Interviewer: What chemical problem does this site on oxidized purine nucleoside triphosphate hydrolase pose?

Designer: It sets clustered glutamates, costly to strip of water, near aromatic and aliphatic side chains that favor burial. A minibinder has to accommodate both. Every structure and outcome here is computed from a predicted interface, not measured.

Interviewer: The target sequence is: MEFADVTLCFLVRDLPDGGRDVLLGQKKTGFGAGKVVGLGGHVEPGESDAEAACREVFEESGVTVHETDLVDAGTVRFVFPARPEWNMRTRLFVAMRWDGEPQESLEIAPEWFAVDNLPVERMWQDAEHWLPMALGGTVLDIDVVLNDDNTTVSHVTHR

The starting binder, our first reference, is: MSEIEKIQELVRIIVREMRALIKMLERLQKKKKRSESDEEMMEILKAMIDFLDKLEKKYGPPQ

Modelled complex:
Amino acid sequence: MEFADVTLCFLVRDLPDGGRDVLLGQKKTGFGAGKVVGLGGHVEPGESDAEAACREVFEESGVTVHETDLVDAGTVRFVFPARPEWNMRTRLFVAMRWDGEPQESLEIAPEWFAVDNLPVERMWQDAEHWLPMALGGTVLDIDVVLNDDNTTVSHVTHR
Amino acid sequence: MSEIEKIQELVRIIVREMRALIKMLERLQKKKKRSESDEEMMEILKAMIDFLDKLEKKYGPPQ
């Protein structure tokens, strides 16, 4: 089974009131325009997963995350039985330190959300099956298998 | 390379190239003074980005 290699990196901040926010982005281009997604993208030839994660965060938001500040949150494999060319192996990272402030681009509009009130209605349906666990500190090693609609989750397999 | 791997590679390239074109367009949009040549380039970039966006929507995954 062939998987495209992809990264997602979640910038997390503690608030003075004890709350916690995560940086996501409203996608402006491509398939999924209008959806709220994590910052990330394809791993390019010659890159490590960590290198790709930092590059994508910078390209999409202008923020610099150093590789040494990445926390490994594991892997989610998205399996699309009806469209196997869409299969993605997604490496997840969390960062609590960075340089700079998020900037909007033509590709994505960065936006902060409370970790305990994620915008699930604006995200792909699969996100509710893994994102809260990743933000809660679980190191994931799972398969998320989609239904034939390529949108709703059929089942999740834990490794 | 399998047909699946070829499509995955094509999508990766489409996204990378579209990103590069978007960054070029952003740089031109931020110029304080743009030449007629700059304006023509911006229109070309918009057309190329639109085409690649349609290809990504056809071949690429939901995210």

Binder Glu5 lies against target Glu2. Binder Glu26 touches target Ser105 and Leu106, hydrogen-bonding to the latter's backbone, while binder Glu56 grazes target Lys27, Gly30 and Phe31. Can I order p.Glu5Arg, p.Glu26Gln and p.Glu56Trp without losing binding?

Designer: No, predicted binding drops sharply. No reliable pose emerges, so the loss cannot be traced to one swap.

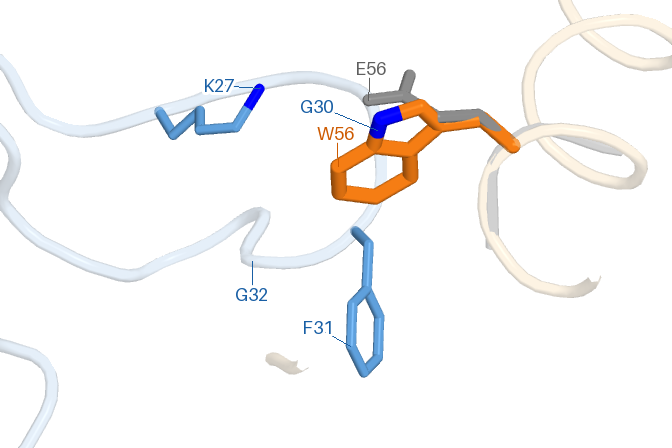
Binder p.Glu56Trp is overlaid on the reference pose, old side chain gray and new orange, with target Lys27, Gly30 and Phe31 in blue. Each close-up shows one of several predicted models, with close polar atoms joined by dashes; the discussion ignores those that don't recur across predictions.

Interviewer: Binder Ile22, in the first helix, rests on target Leu106 and Glu107; Pro61, in the binder's tail, meets target Trp86 and Met88. How would p.Ile22Met with p.Pro61Met fare?

Designer: Likely far worse than the reference, with no dependable placement. Methionine is more flexible than either original residue, but the cause is unclear.

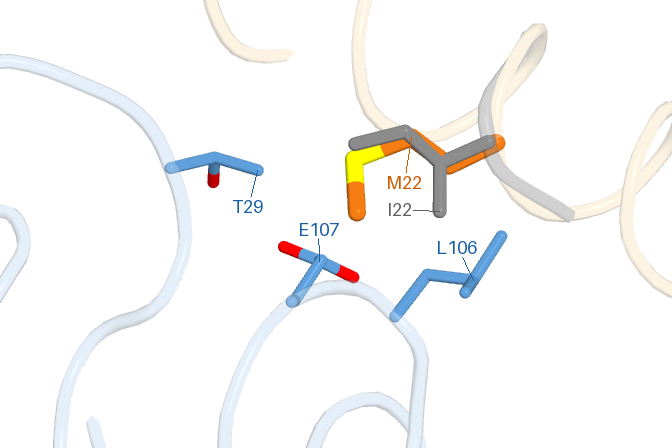
Binder p.Ile22Met is overlaid on the reference pose beside target Thr29, Leu106 and Glu107.

Interviewer: Returning to the positions facing target Glu2, Leu106 and Trp86, do p.Glu5Ser, p.Glu26Lys and p.Pro61Trp reduce affinity?

Designer: Yes, predicted affinity falls steeply, and the pose is uncertain. Lysine cannot accept a backbone hydrogen bond as glutamate can, which may contribute.

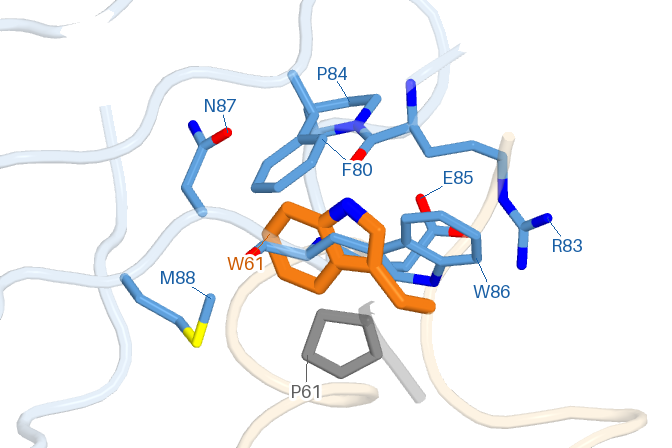
Binder p.Pro61Trp is overlaid on the reference pose near target Phe80, Trp86 and Met88.

Interviewer: Do p.Glu5Leu, p.Ile22Met and p.Glu26Pro, replacing side chains that meet target Glu2 and Ser105 through Glu107, disrupt association?

Designer: Yes, modelled association is severely disrupted, with no convincing arrangement. Proline could distort the helix as well as remove binder Glu26's hydrogen bond.

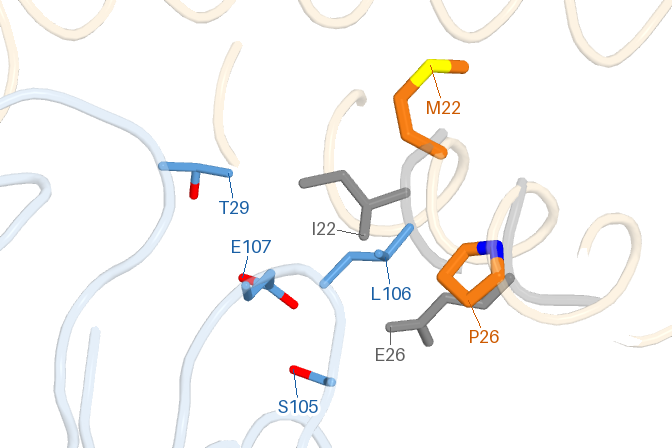
Binder p.Glu26Pro and p.Ile22Met are overlaid on the reference pose near target Ser105, Leu106 and Glu107.

Interviewer: Binder Ile4 touches target Glu2 and Pro84, binder Ile22 meets target Leu106 and Glu107, and binder Lys30 has no lasting partner. Can I safely order p.Ile4Pro, p.Ile22Met and p.Lys30Arg?

Designer: No, binding is expected to drop greatly. The proline shifts to target Glu85, the methionine adds target Thr29, and the arginine stays unengaged. These contacts do not explain the loss.

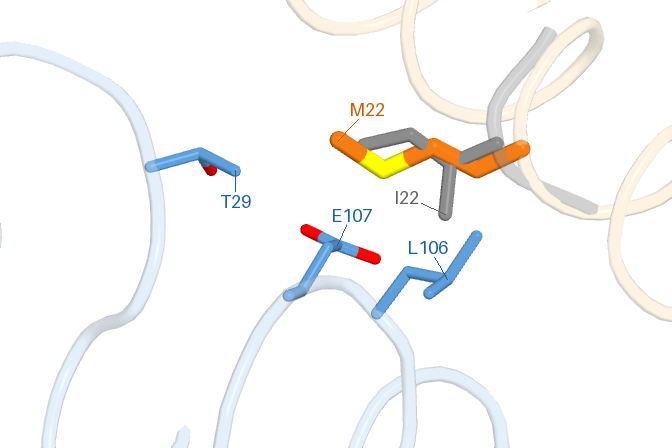
Binder p.Ile22Met appears with target Thr29, Leu106 and Glu107.

Interviewer: Binder Lys23 hydrogen-bonds to target Glu59's backbone, and binder Pro61 sits against target Trp86 and Met88. How would p.Lys23Leu with p.Pro61Met compare?

Designer: It is predicted to be much worse than the reference. Leucine's side chain cannot make that bond, but without a trustworthy pose the cause stays open.

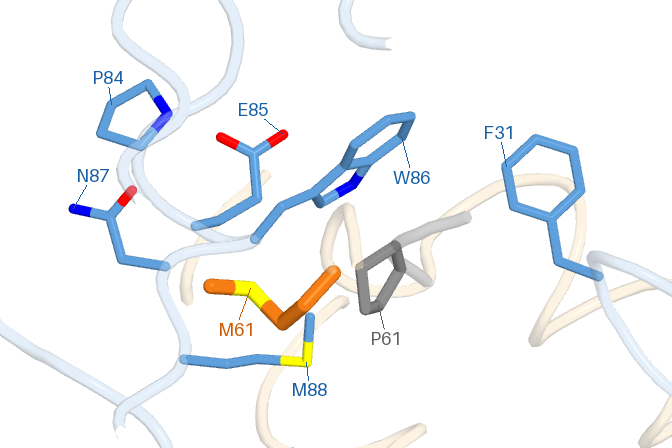
Binder p.Pro61Met is overlaid on the reference pose near target Phe31, Trp86 and Met88.

Interviewer: Binder Gly60's backbone hydrogen-bonds to target Trp86, which binder Pro61 also touches; binder Ile4 meets target Glu2 and Pro84. Do p.Ile4Lys, p.Gly60Tyr and p.Pro61Ile lower affinity?

Designer: Yes, computed affinity falls a long way. The lysine keeps only target Pro84, the tyrosine lies on target Phe31 and Trp86, and the isoleucine moves to that phenylalanine. New hydrogen bonds form elsewhere, but the glycine's disappears and binder Pro62 leaves target Trp124. Glycine may permit a tail shape that larger residues resist.

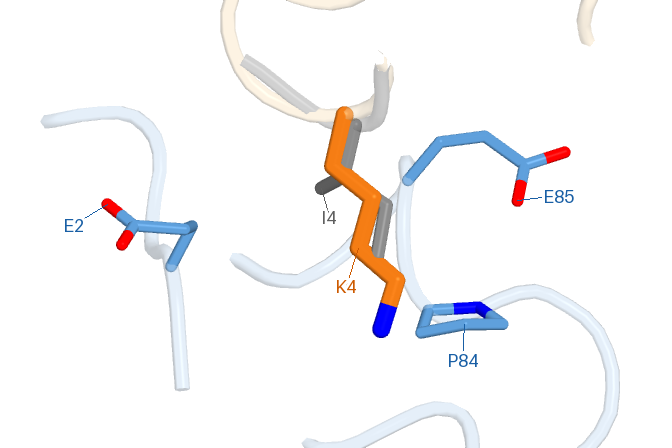
Binder p.Ile4Lys appears with target Glu2, Pro84 and Glu85.

Interviewer: Take p.Ile4Asn and p.Glu5His, both at contacts with target Glu2, plus p.Glu56Phe near target Phe31 and p.Gly60Leu at the bond to target Trp86. Is association disrupted?

Designer: Yes, heavily in the prediction, and the binder finds no clear seat. Losing glycine may matter again, though the other swaps confound that reading.

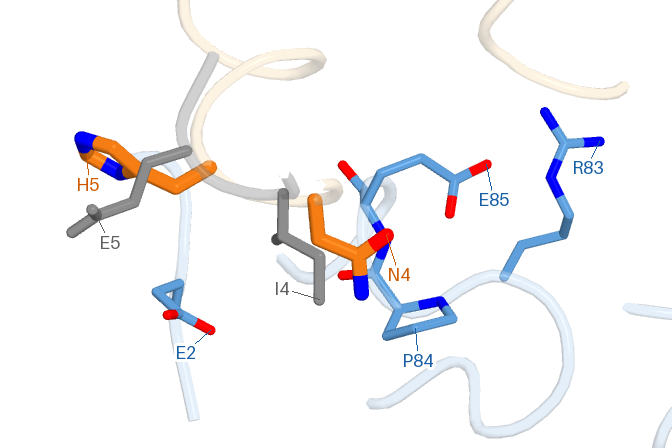
Binder p.Ile4Asn and p.Glu5His are overlaid on the reference pose near target Glu2, Pro84 and Glu85.

Interviewer: Binder Glu56 only skims the loop around target Gly30, while binder Pro61 covers target Trp86 and Met88. Can I order p.Glu56Asp with p.Pro61Met without worry?

Designer: No, predicted binding is far weaker. The placement is too uncertain to supply a reason.

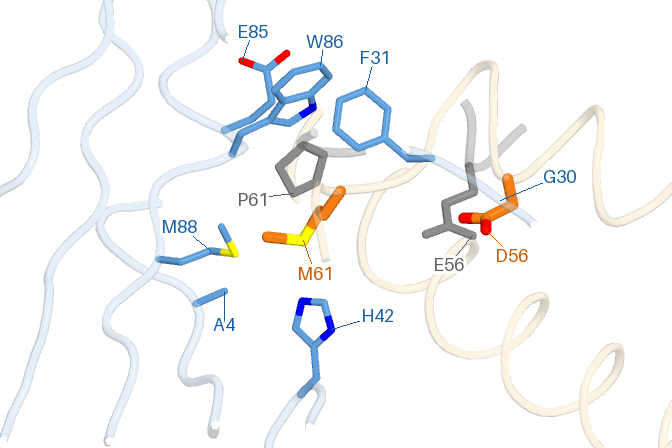
Binder p.Pro61Met and p.Glu56Asp appear with target Gly30, Phe31, Trp86 and Met88.

Interviewer: Binder Arg19, though near target Arg55, forms salt bridges with target Glu56, Glu59, Glu60 and Glu107. Binder Glu26 holds target Leu106's backbone. How would a binder carrying p.Arg19Tyr and p.Glu26Ser fare?

Designer: Likely far below the reference, with no credible modelled pose. Tyrosine cannot offset the acidic cluster's charge, and serine may be too short to reach that backbone.

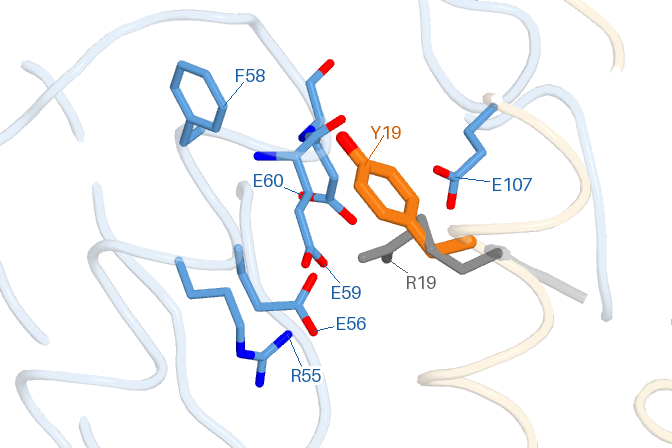
Binder p.Arg19Tyr is overlaid on the reference pose among target Arg55, Glu56, Glu59, Glu60 and Glu107.

Interviewer: Binder Arg12 pairs with target Glu44 and lies along target His42 and Pro45. Does p.Arg12Ser, with p.Pro61Leu at the contact with target Trp86 and Met88, reduce affinity?

Designer: Yes, expected affinity drops greatly, and the pose is unresolved. Removing arginine's charge and reach is a plausible contributor.

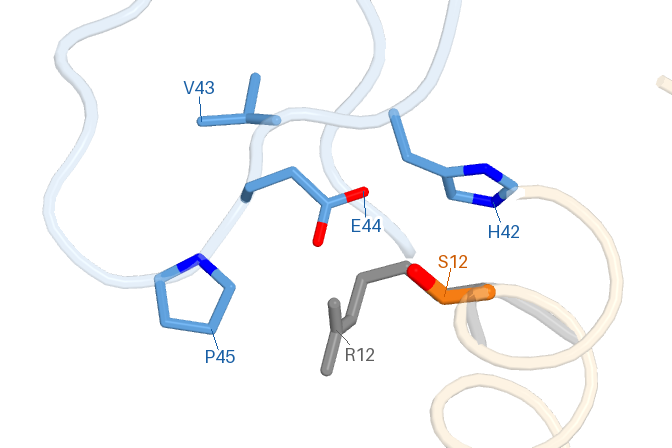
Binder p.Arg12Ser is overlaid on the reference pose beside target His42, Glu44 and Pro45.

Interviewer: Binder Val15 hardly reaches target His42. Does p.Val15Tyr disrupt association when joined by p.Ile4Val, p.Ile22Met and p.Glu56Asp, at the positions facing target Glu2, Leu106 and Gly30?

Designer: No, predicted association improves, and this becomes the reference. The tyrosine hydrogen-bonds to target Glu60 and Glu107, taking over binder Arg19's packing against the latter. The aspartate meets target Gly30 and bonds to target Phe31's backbone. The valine touches target Glu2 and Glu85, and the methionine keeps isoleucine's partners. The added hydrogen bonds may help, but no swap is isolated.

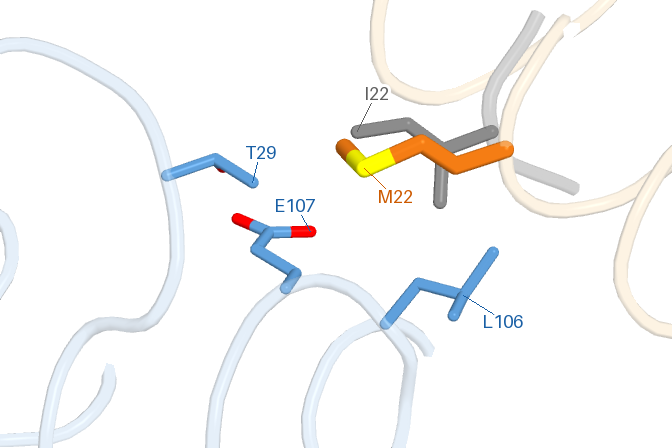
Binder p.Ile22Met is shown beside target Thr29, Leu106 and Glu107.

Interviewer: Here binder Met18 brushes target Thr29, binder Pro61 rests on target Trp86 and Met88, and binder Gln63 skims target Lys27, Val37, His42 and Trp124. Can I order p.Met18Lys, p.Pro61Met and p.Gln63Leu without losing binding?

Designer: Yes, binding is predicted to improve, and all three carry forward. The lysine hydrogen-bonds to target Thr29, the methionine retains proline's partners, and the leucine reaches target Val6 and Met88. Binder Pro62 also gains target Met88. Binder Tyr15 settles against target His42 but loses its hydrogen bonds, and binder Tyr59 loses its bond to target Trp86. Fuller nonpolar packing may outweigh those losses.

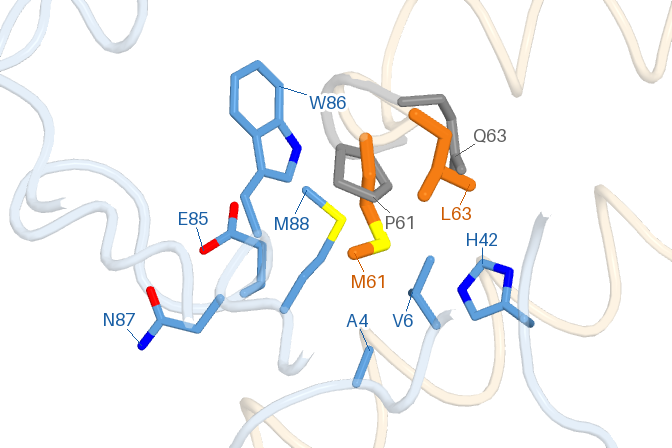
Binder p.Gln63Leu and p.Pro61Met appear with target Val6, Trp86 and Met88.

Interviewer: Binder Glu5 still faces a like charge in target Glu2, and binder Lys23 touches target Glu59 and bonds to its backbone. How would p.Glu5Arg with p.Lys23Leu fare?

Designer: Likely better than the reference, which it replaces. The arginine lies against target Glu2 and hydrogen-bonds to target Phe3's backbone; the leucine still touches target Glu59. Binder Arg19 gains packing against target Glu60, and binder Leu63's backbone bonds to target Trp124. Relieving charge repulsion may contribute, though the pair shares the credit.

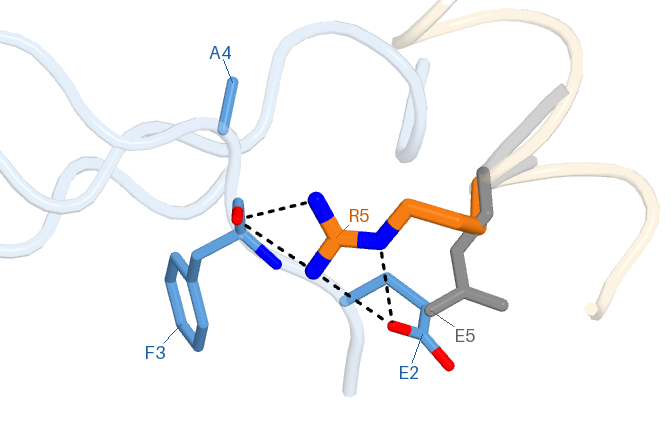
Binder p.Glu5Arg appears with target Glu2, Phe3 and Ala4.

Interviewer: Binder Arg12 bridges to target Glu44, and binder Arg19 to the cluster around target Glu59. Do p.Arg12Thr and p.Arg19Val reduce affinity?

Designer: Yes, predicted affinity falls sharply, with no settled pose. Neither replacement can form a salt bridge, suggesting that at least one of these charges matters.

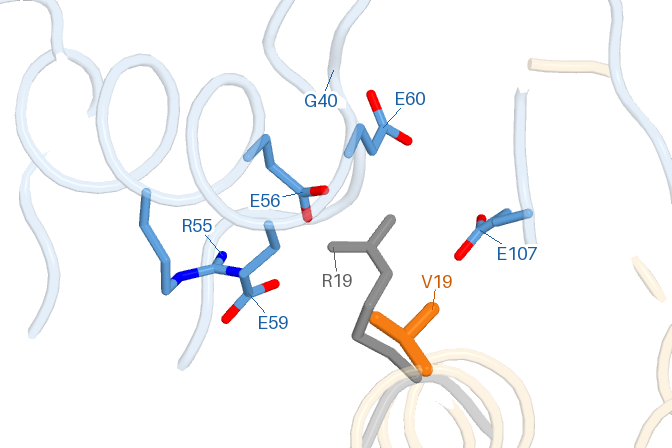
Binder p.Arg19Val is overlaid on the reference pose near target Glu56, Glu59, Glu60 and Glu107.

Interviewer: Binder Arg19 holds that cluster, and binder Lys58 grazes target Arg83. Binder Met61 and Leu63 together engage target Val6, Trp86, Met88 and Trp124. Do p.Arg19Leu, p.Lys58Ile, p.Met61Ala and p.Leu63Lys disrupt association?

Designer: Yes, modelled association suffers badly, so the reference stays. The new leucine touches target Glu107 without salt bridges, and the new lysine scarcely reaches target Trp124. The alanine keeps methionine's partners and the isoleucine's backbone bonds to target Arg83, but binder Asp56 loses its hydrogen bond and binder Arg16 approaches target Arg55. Lost charge pairing and tail packing probably both contribute.

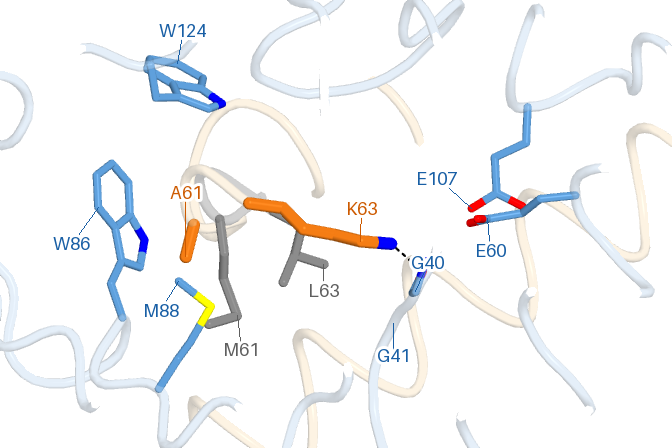
Binder p.Leu63Lys and p.Met61Ala appear with target Trp86, Met88 and Trp124.

Interviewer: Which design comes out best overall?

Designer: The one combining p.Ile4Val, p.Glu5Arg, p.Val15Tyr, p.Met18Lys, p.Ile22Met, p.Lys23Leu, p.Glu56Asp, p.Pro61Met and p.Gln63Leu. It is predicted to be far better than the start, with a confidently modelled interface.

Its sequence is: MSEVRKIQELVRIIYREKRALMLMLERLQKKKKRSESDEEMMEILKAMIDFLDKLDKKYGMPL

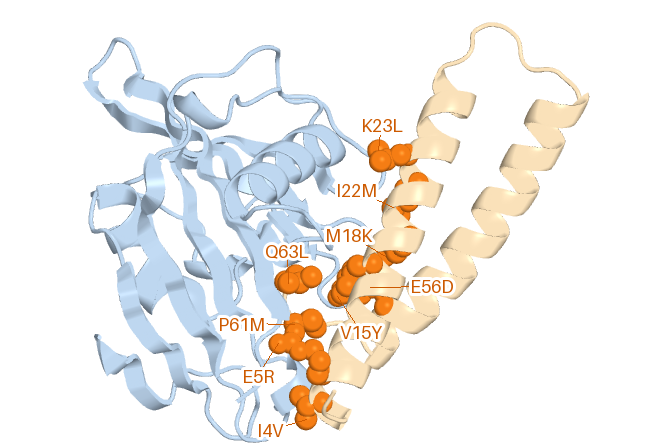
The final complex shows the target in pale blue and the binder in pale orange, with side chains changed from the start as orange spheres.

Interviewer: So what does this target want from a binder?

Designer: The predictions favor positive charge along the first helix: binder Arg12 at target Glu44, binder Arg19 in the glutamate cluster, and binder Arg5 beside target Glu2. They also favor a nonpolar tail, with binder Met61, Pro62 and Leu63 covering the patch around target Trp86, Met88 and Trp124. Binder Met22 and Leu25 cover target Leu106, binder Tyr15 lies against target His42, and binder Lys18, Glu26, Asp53 and Asp56 supply hydrogen bonds to target loops.

They disfavor removing binder Arg12 or Arg19, replacing binder Glu26, enlarging binder Gly60, or putting lysine at the tail's tip, although each appears only alongside other swaps. Context matters too: p.Pro61Met fares badly with p.Ile22Met, p.Lys23Leu or p.Glu56Asp in the starting binder, yet all four belong to the best design. A losing combination does not rule out its parts.